A nanobody against a Shinella DUF982 protein, one edit at a time

The target is a DUF982 domain-containing protein from Shinella: MRVPVLVDWPASVIVNLDELGGPQIVGSTREAAFLLMQFWPTRRGQAFGEALRLCADALDAHVDPKVARRAFLKAAEEAGIVVRLH

The starting binder is a nanobody (VHH) of 122 residues: EVQLVESGGGVVQPGGSLRLSCAASGFTFSKYVLYWYRQAAGIERELIASILFFGMTYYVDSVKGRFTISRDNSENTMYLQMNSLRAEDTGLYYCASNSRYGGPKTENIKYWGQGTLVTVSS

The two are predicted to dock like this:
Amino acid sequence: MRVPVLVDWPASVIVNLDELGGPQIVGSTREAAFLLMQFWPTRRGQAFGEALRLCADALDAHVDPKVARRAFLKAAEEAGIVVRLH
Amino acid sequence: EVQLVESGGGVVQPGGSLRLSCAASGFTFSKYVLYWYRQAAGIERELIASILFFGMTYYVDSVKGRFTISRDNSENTMYLQMNSLRAEDTGLYYCASNSRYGGPKTENIKYWGQGTLVTVSS
């Protein structure tokens, strides 16, 4: 899956999602919100809920996209799906 | 009470088109994720398309390029335009809705329609 939009985050986050065949490069709040809503591996974590709230707020221009990125990263860490490049 | 009502199913030849509608009452679509599912005989319901409240869409590979999901929040109605229909598209088509927290797994879906039958036969 990929949305053809300009990157609105200063740096991408990479997450491994088995339902999508592995690593996904996430560079925007819209992409992040999509993955959280559609493909997230668990829906019970505090960081997951915060990421959904902050991504929605950023899409409404109430919060800086960088805040949404940080929340998404925490949700990915909570779910154990962060991919680190070396 | 929340109700979702599908319409637009019917019998069509392979290669034909149909447009399904889903009308909601008892809630508004504006902050929900909306889905189309289908169920062929002997198979569990399967997700075929999603549309998020901010307009982003998802399709399974078997329908991508042939089907288009859309929504009209002012009419509280969701649509599925189905083109280039094939026999394998035959089945019962359901609209469904969930909060942004609930996800698209069948067991987590909060709102289901009753389904509309699509038959593709020569």

The site is mostly helical. The target offers nonpolar side chains such as F34, M37, F39, F48, L52 and A56, alongside polar Q38 and charged R30 and D60, with R43 on a loop. The nanobody meets them with its CDR2 and CDR3 loops. Numbering is sequential along each chain and follows no antibody scheme.

The structures and outcomes here are all computed, and none rests on a binding measurement. Each variant is compared with the reference, the best design so far, and an edit is carried forward only if it improves on it.

G102W, in CDR3, comes out far behind the starting design in the prediction. The glycine only grazes target R43, and with tryptophan the nanobody has no reliable pose. The loop may need glycine's small size or flexibility.

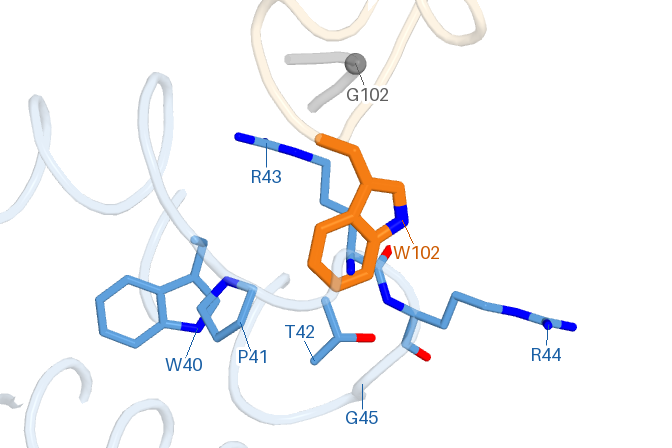
G102W laid onto the reference pose near target R43 and its neighbours, with the old side chain gray, the new one orange and target residues blue. These views use one predicted model apiece and draw its polar contacts as dashes; only those that persist from model to model count as bonds in the text.

With L52R, in CDR2, the modelled interaction gets much weaker. The binder's leucine rests against target F34 and M37, whereas the arginine variant cannot be placed with confidence. A charge is probably costly to bury against these nonpolar residues.

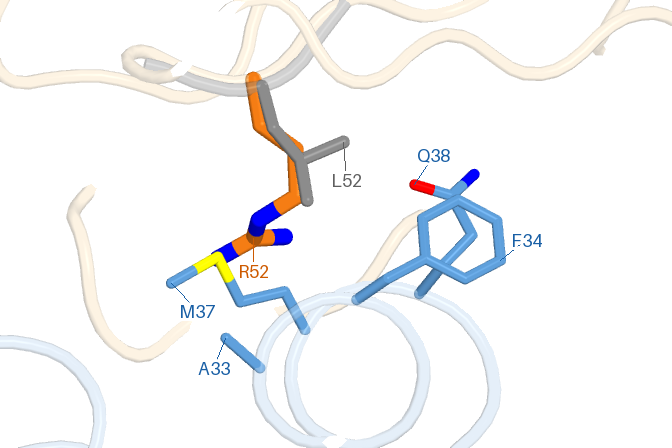
L52R laid onto the reference pose, with target A33, F34, M37 and Q38.

With R100M, in CDR3, the modelled interaction gets much stronger. Arginine lies against target M37, while methionine also reaches target L52 and A56, suggesting that a flexible, uncharged chain suits this greasy patch. Elsewhere, binder K31 gains a salt bridge to target D60. This variant becomes the reference.

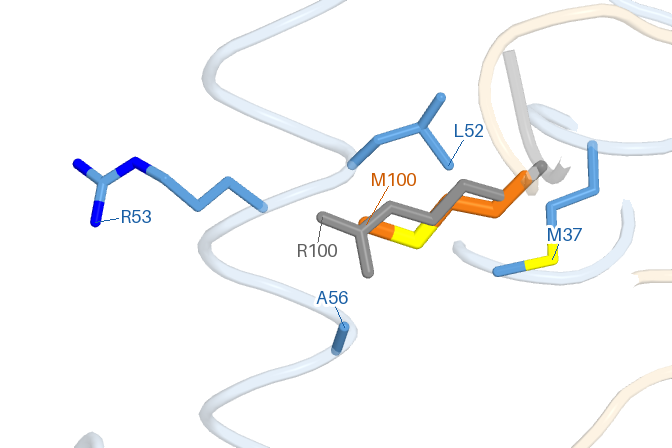
R100M beside target M37, L52, R53 and A56.

P104V, also in CDR3, is inferior by the score. In the reference, proline only brushes target M37 and Q38, and valine sits more fully against Q38. The contacts don't explain the loss, though proline's rigid ring may help shape the loop.

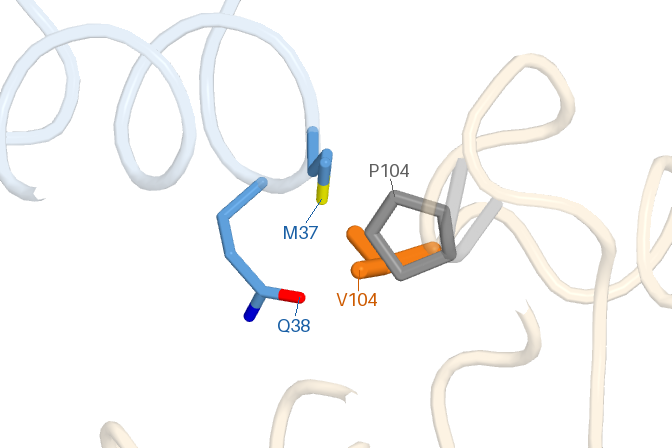
P104V beside target M37 and Q38.

G102W, now tried on top of R100M, comes out behind in the prediction. Tryptophan makes only the same glancing contact with target R43 as glycine, so it apparently gives up backbone freedom without gaining useful packing.

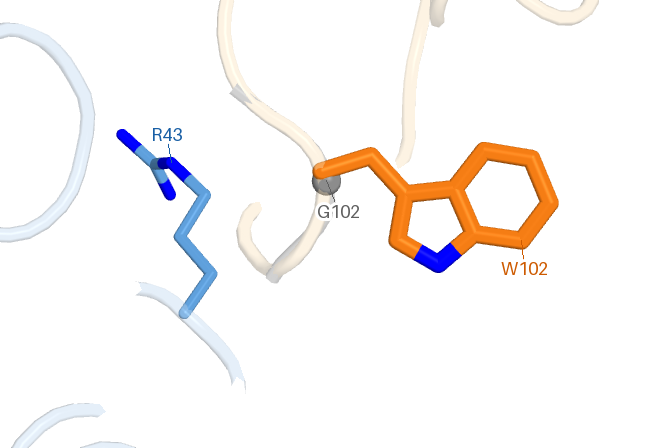
G102W beside target R43.

F53L, in CDR2, is superior by the score. Leucine keeps phenylalanine's contact with target M37 but gives up A56. Binder F54 trades target R30 and A33 for A56 and D60, binder Y101 gains target F48, and the salt bridge from binder K31 is lost. The smaller side chain may let its neighbours settle differently. The reference is now R100M+F53L.

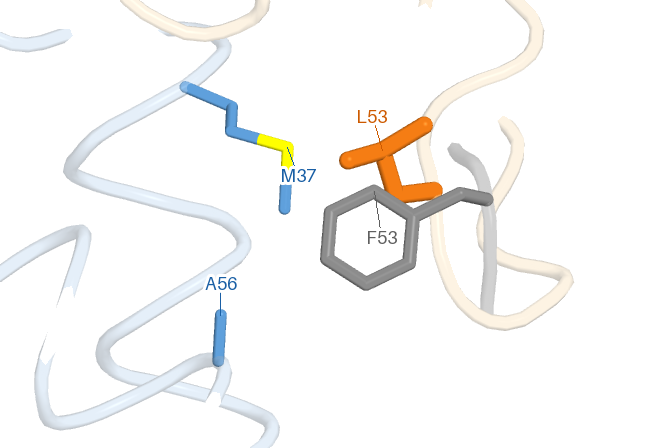
F53L beside target M37 and A56.

T57I leaves the modelled interaction about the same. Threonine and isoleucine both just skim target F34, so this CDR2 side chain probably contributes little to the interface. The reference keeps threonine.

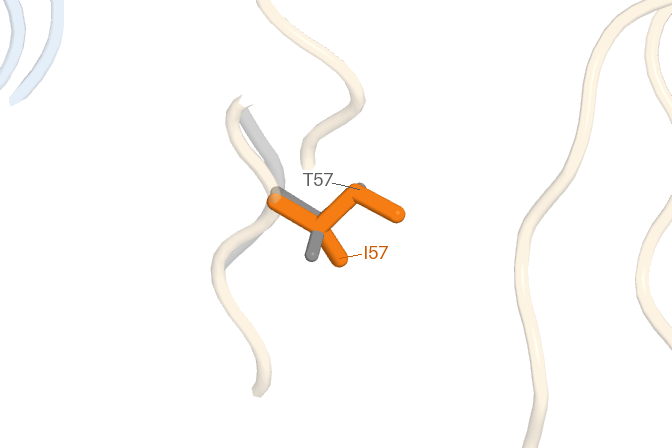
T57I, with no target residue close enough to be drawn.

The prediction puts L52F far behind. Leucine's fit against target F34 and M37 gives way to an uncertain pose. Since phenylalanine is nonpolar and fares badly just as arginine does, size and shape seem to matter at this binder position, beyond any cost of charge.

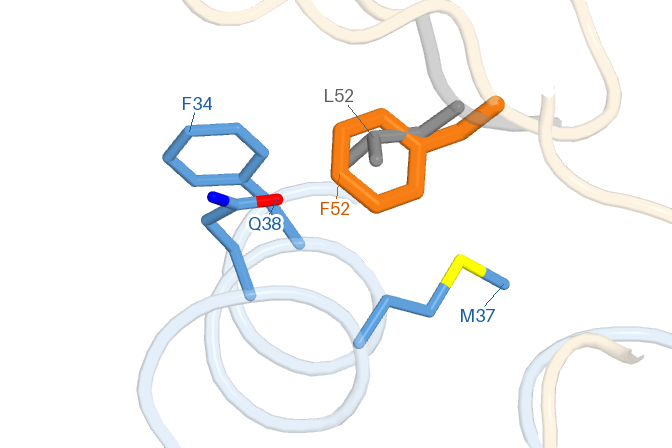
L52F with target F34, M37 and Q38.

Y101L, in CDR3, makes the modelled interaction much weaker. Tyrosine lies along target F48, G49 and L52 and has a backbone hydrogen bond to target R43. Leucine retains all but the G49 contact, and binder M100 even adds a backbone hydrogen bond to R43. A glycine leaves an open spot on a helix surface, which a flat ring may cover better than a branched chain.

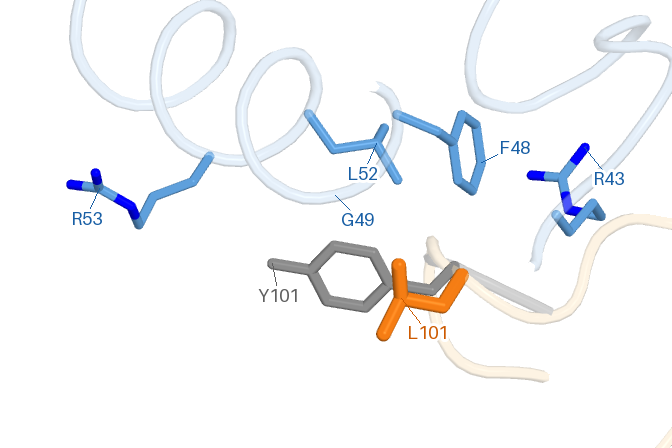
Y101L beside target R43, F48, G49, L52 and R53.

By the score, Y58S in CDR2 is far inferior. The tyrosine contacts target F34, Q38 and F39, and with serine no dependable pose emerges. Serine has a hydroxyl too, but presumably cannot replace the ring's broad surface against two phenylalanines.

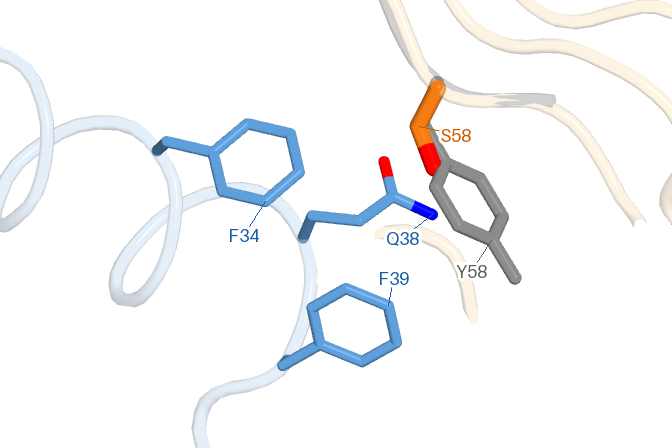
Y58S laid onto the reference pose, with target F34, Q38 and F39.

M100G falls far behind in the prediction. In the current reference, methionine nestles against target M37 and L52. Glycine leaves the pose unresolved, probably because it has no side chain to cover that patch.

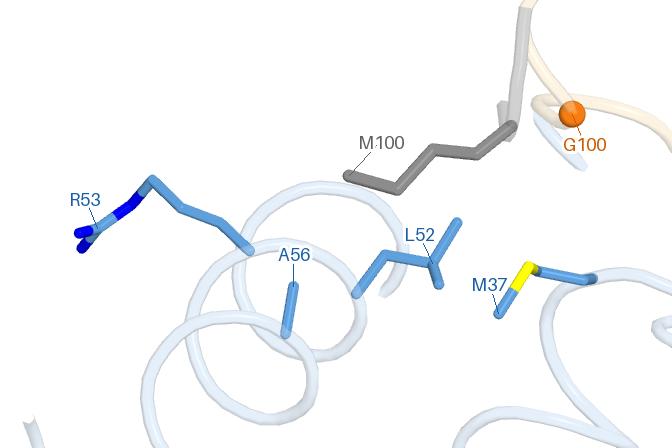
M100G laid onto the reference pose, with target M37, L52, R53 and A56.

The modelled interaction gets much weaker with Y58L. Where tyrosine spans target F34, Q38 and F39, the leucine variant has no trustworthy placement. Taken with the serine result, this suggests that neither a hydroxyl nor nonpolar bulk alone stands in for the aromatic side chain.

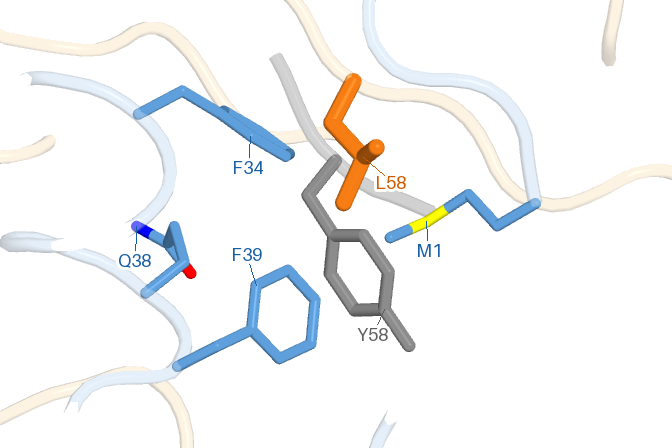
Y58L with target M1, F34, Q38 and F39.

M56E, in CDR2, is far inferior by the score. Methionine touches target R30, A33 and F34, and glutamate keeps only F34. Binder M100 gains target A56, but binder F54 loses target D60 and binder Y101 loses target F48. An acid near R30 might look attractive, yet no salt bridge appears, and the charge probably sits poorly on the nonpolar surface.

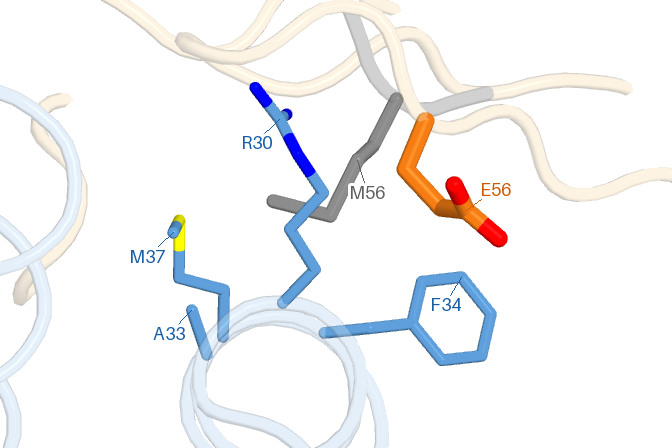
M56E beside target R30, A33, F34 and M37.

M100W comes out far behind in the prediction. Tryptophan keeps target M37 but exchanges target L52 for A56, while binder Y101 loses target F48 and G49. The bulky ring appears to disturb its neighbour's fit.

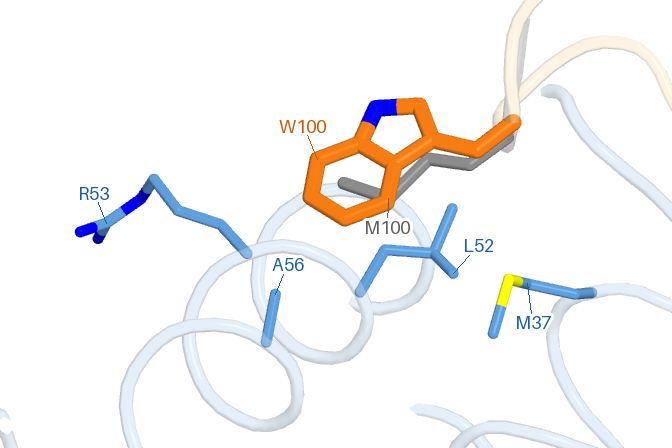
M100W beside target M37, L52, R53 and A56.

M100T greatly weakens the modelled interaction. Methionine's contacts with target M37 and L52 give way to a doubtful pose. Threonine is short, branched and partly polar, and likely cannot reach across the patch.

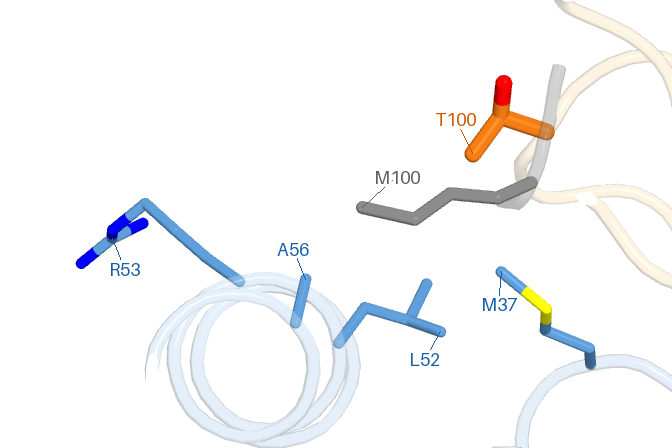
M100T with target M37, L52, R53 and A56.

By the score, Y101D is far inferior. The ring that covers target F48, G49 and L52 is gone, and the nanobody cannot be reliably placed. Aspartate lacks tyrosine's flat surface, as leucine does, and its charge is probably a further burden.

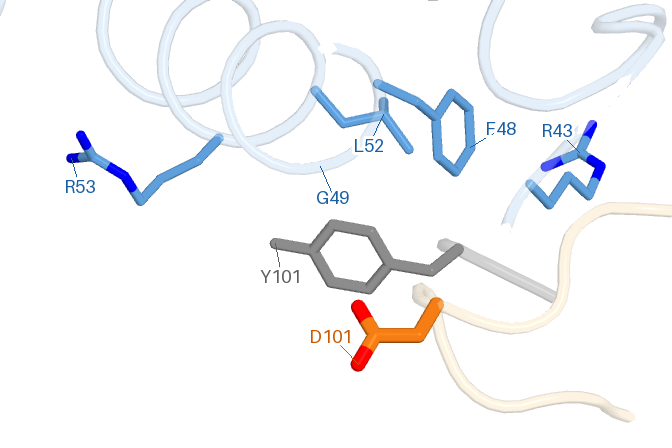
Y101D laid onto the reference pose, with target R43, F48, G49, L52 and R53.

M100Q lands far behind the reference in the prediction. Glutamine is about as long as methionine, yet yields no convincing pose against target M37 and L52. Length alone seems insufficient when the chain ends in a polar amide.

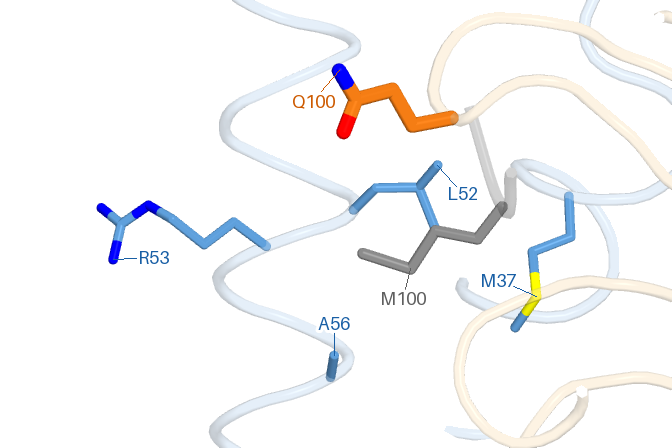
M100Q with target M37, L52, R53 and A56.

G55N, in CDR2, comes out ahead in the prediction. Asparagine, like glycine, has only a faint contact with target R30, while binder M100 regains target A56. The local contacts don't account for the gain, which may be indirect. The edit joins the reference.

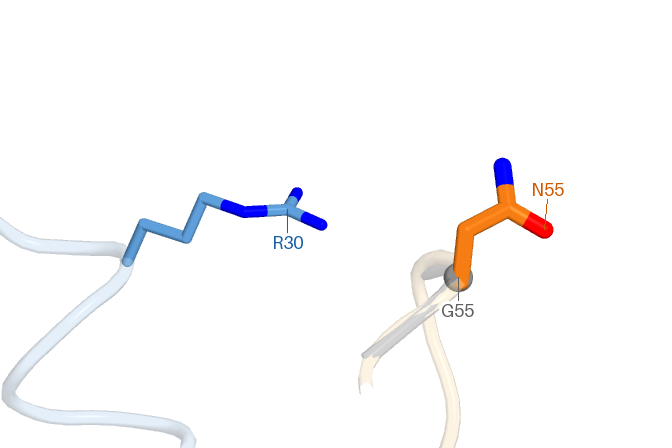
G55N beside target R30.

The best design overall is F53L+G55N+R100M, which is far ahead of the start in the prediction and has a confidently modelled interface: EVQLVESGGGVVQPGGSLRLSCAASGFTFSKYVLYWYRQAAGIERELIASILLFNMTYYVDSVKGRFTISRDNSENTMYLQMNSLRAEDTGLYYCASNSMYGGPKTENIKYWGQGTLVTVSS

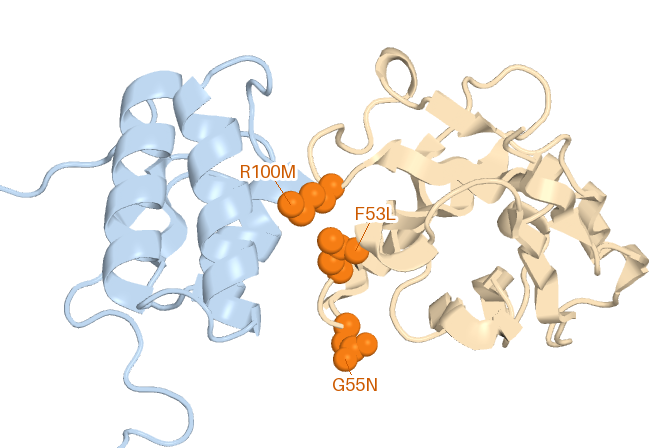
The whole final complex, with the target pale blue, the binder pale orange and the side chains from F53L+G55N+R100M as orange spheres.

For this target, the predictions favor closely fitted nonpolar side chains gathered around target F34, M37 and L52. In CDR3, that means a long, flexible, nonpolar methionine at binder position 100, and tyrosine at 101 to cover target F48, G49 and L52. In CDR2, it means leucine at 52 against target F34 and M37, leucine over phenylalanine at 53, methionine at 56, and tyrosine at 58 against target F34, Q38 and F39. Asparagine is favored over glycine at 55, for unclear reasons.

Binder F54 covers target A56, L59 and D60 and has a backbone hydrogen bond to target R30, and binder S50 hydrogen bonds to target Q38, though no variant tests either position. The backbone hydrogen bond between binder Y101 and target R43 adds another polar link.

The predictions disfavor the charged residues tried at binder positions 52, 56, 100 and 101, larger rings at 52 and 100, short or polar residues at 100, and the loss of the aromatic ring at 58 or 101. They also favor keeping binder G102 and P104, which may matter more for the shape of CDR3 than for what they touch.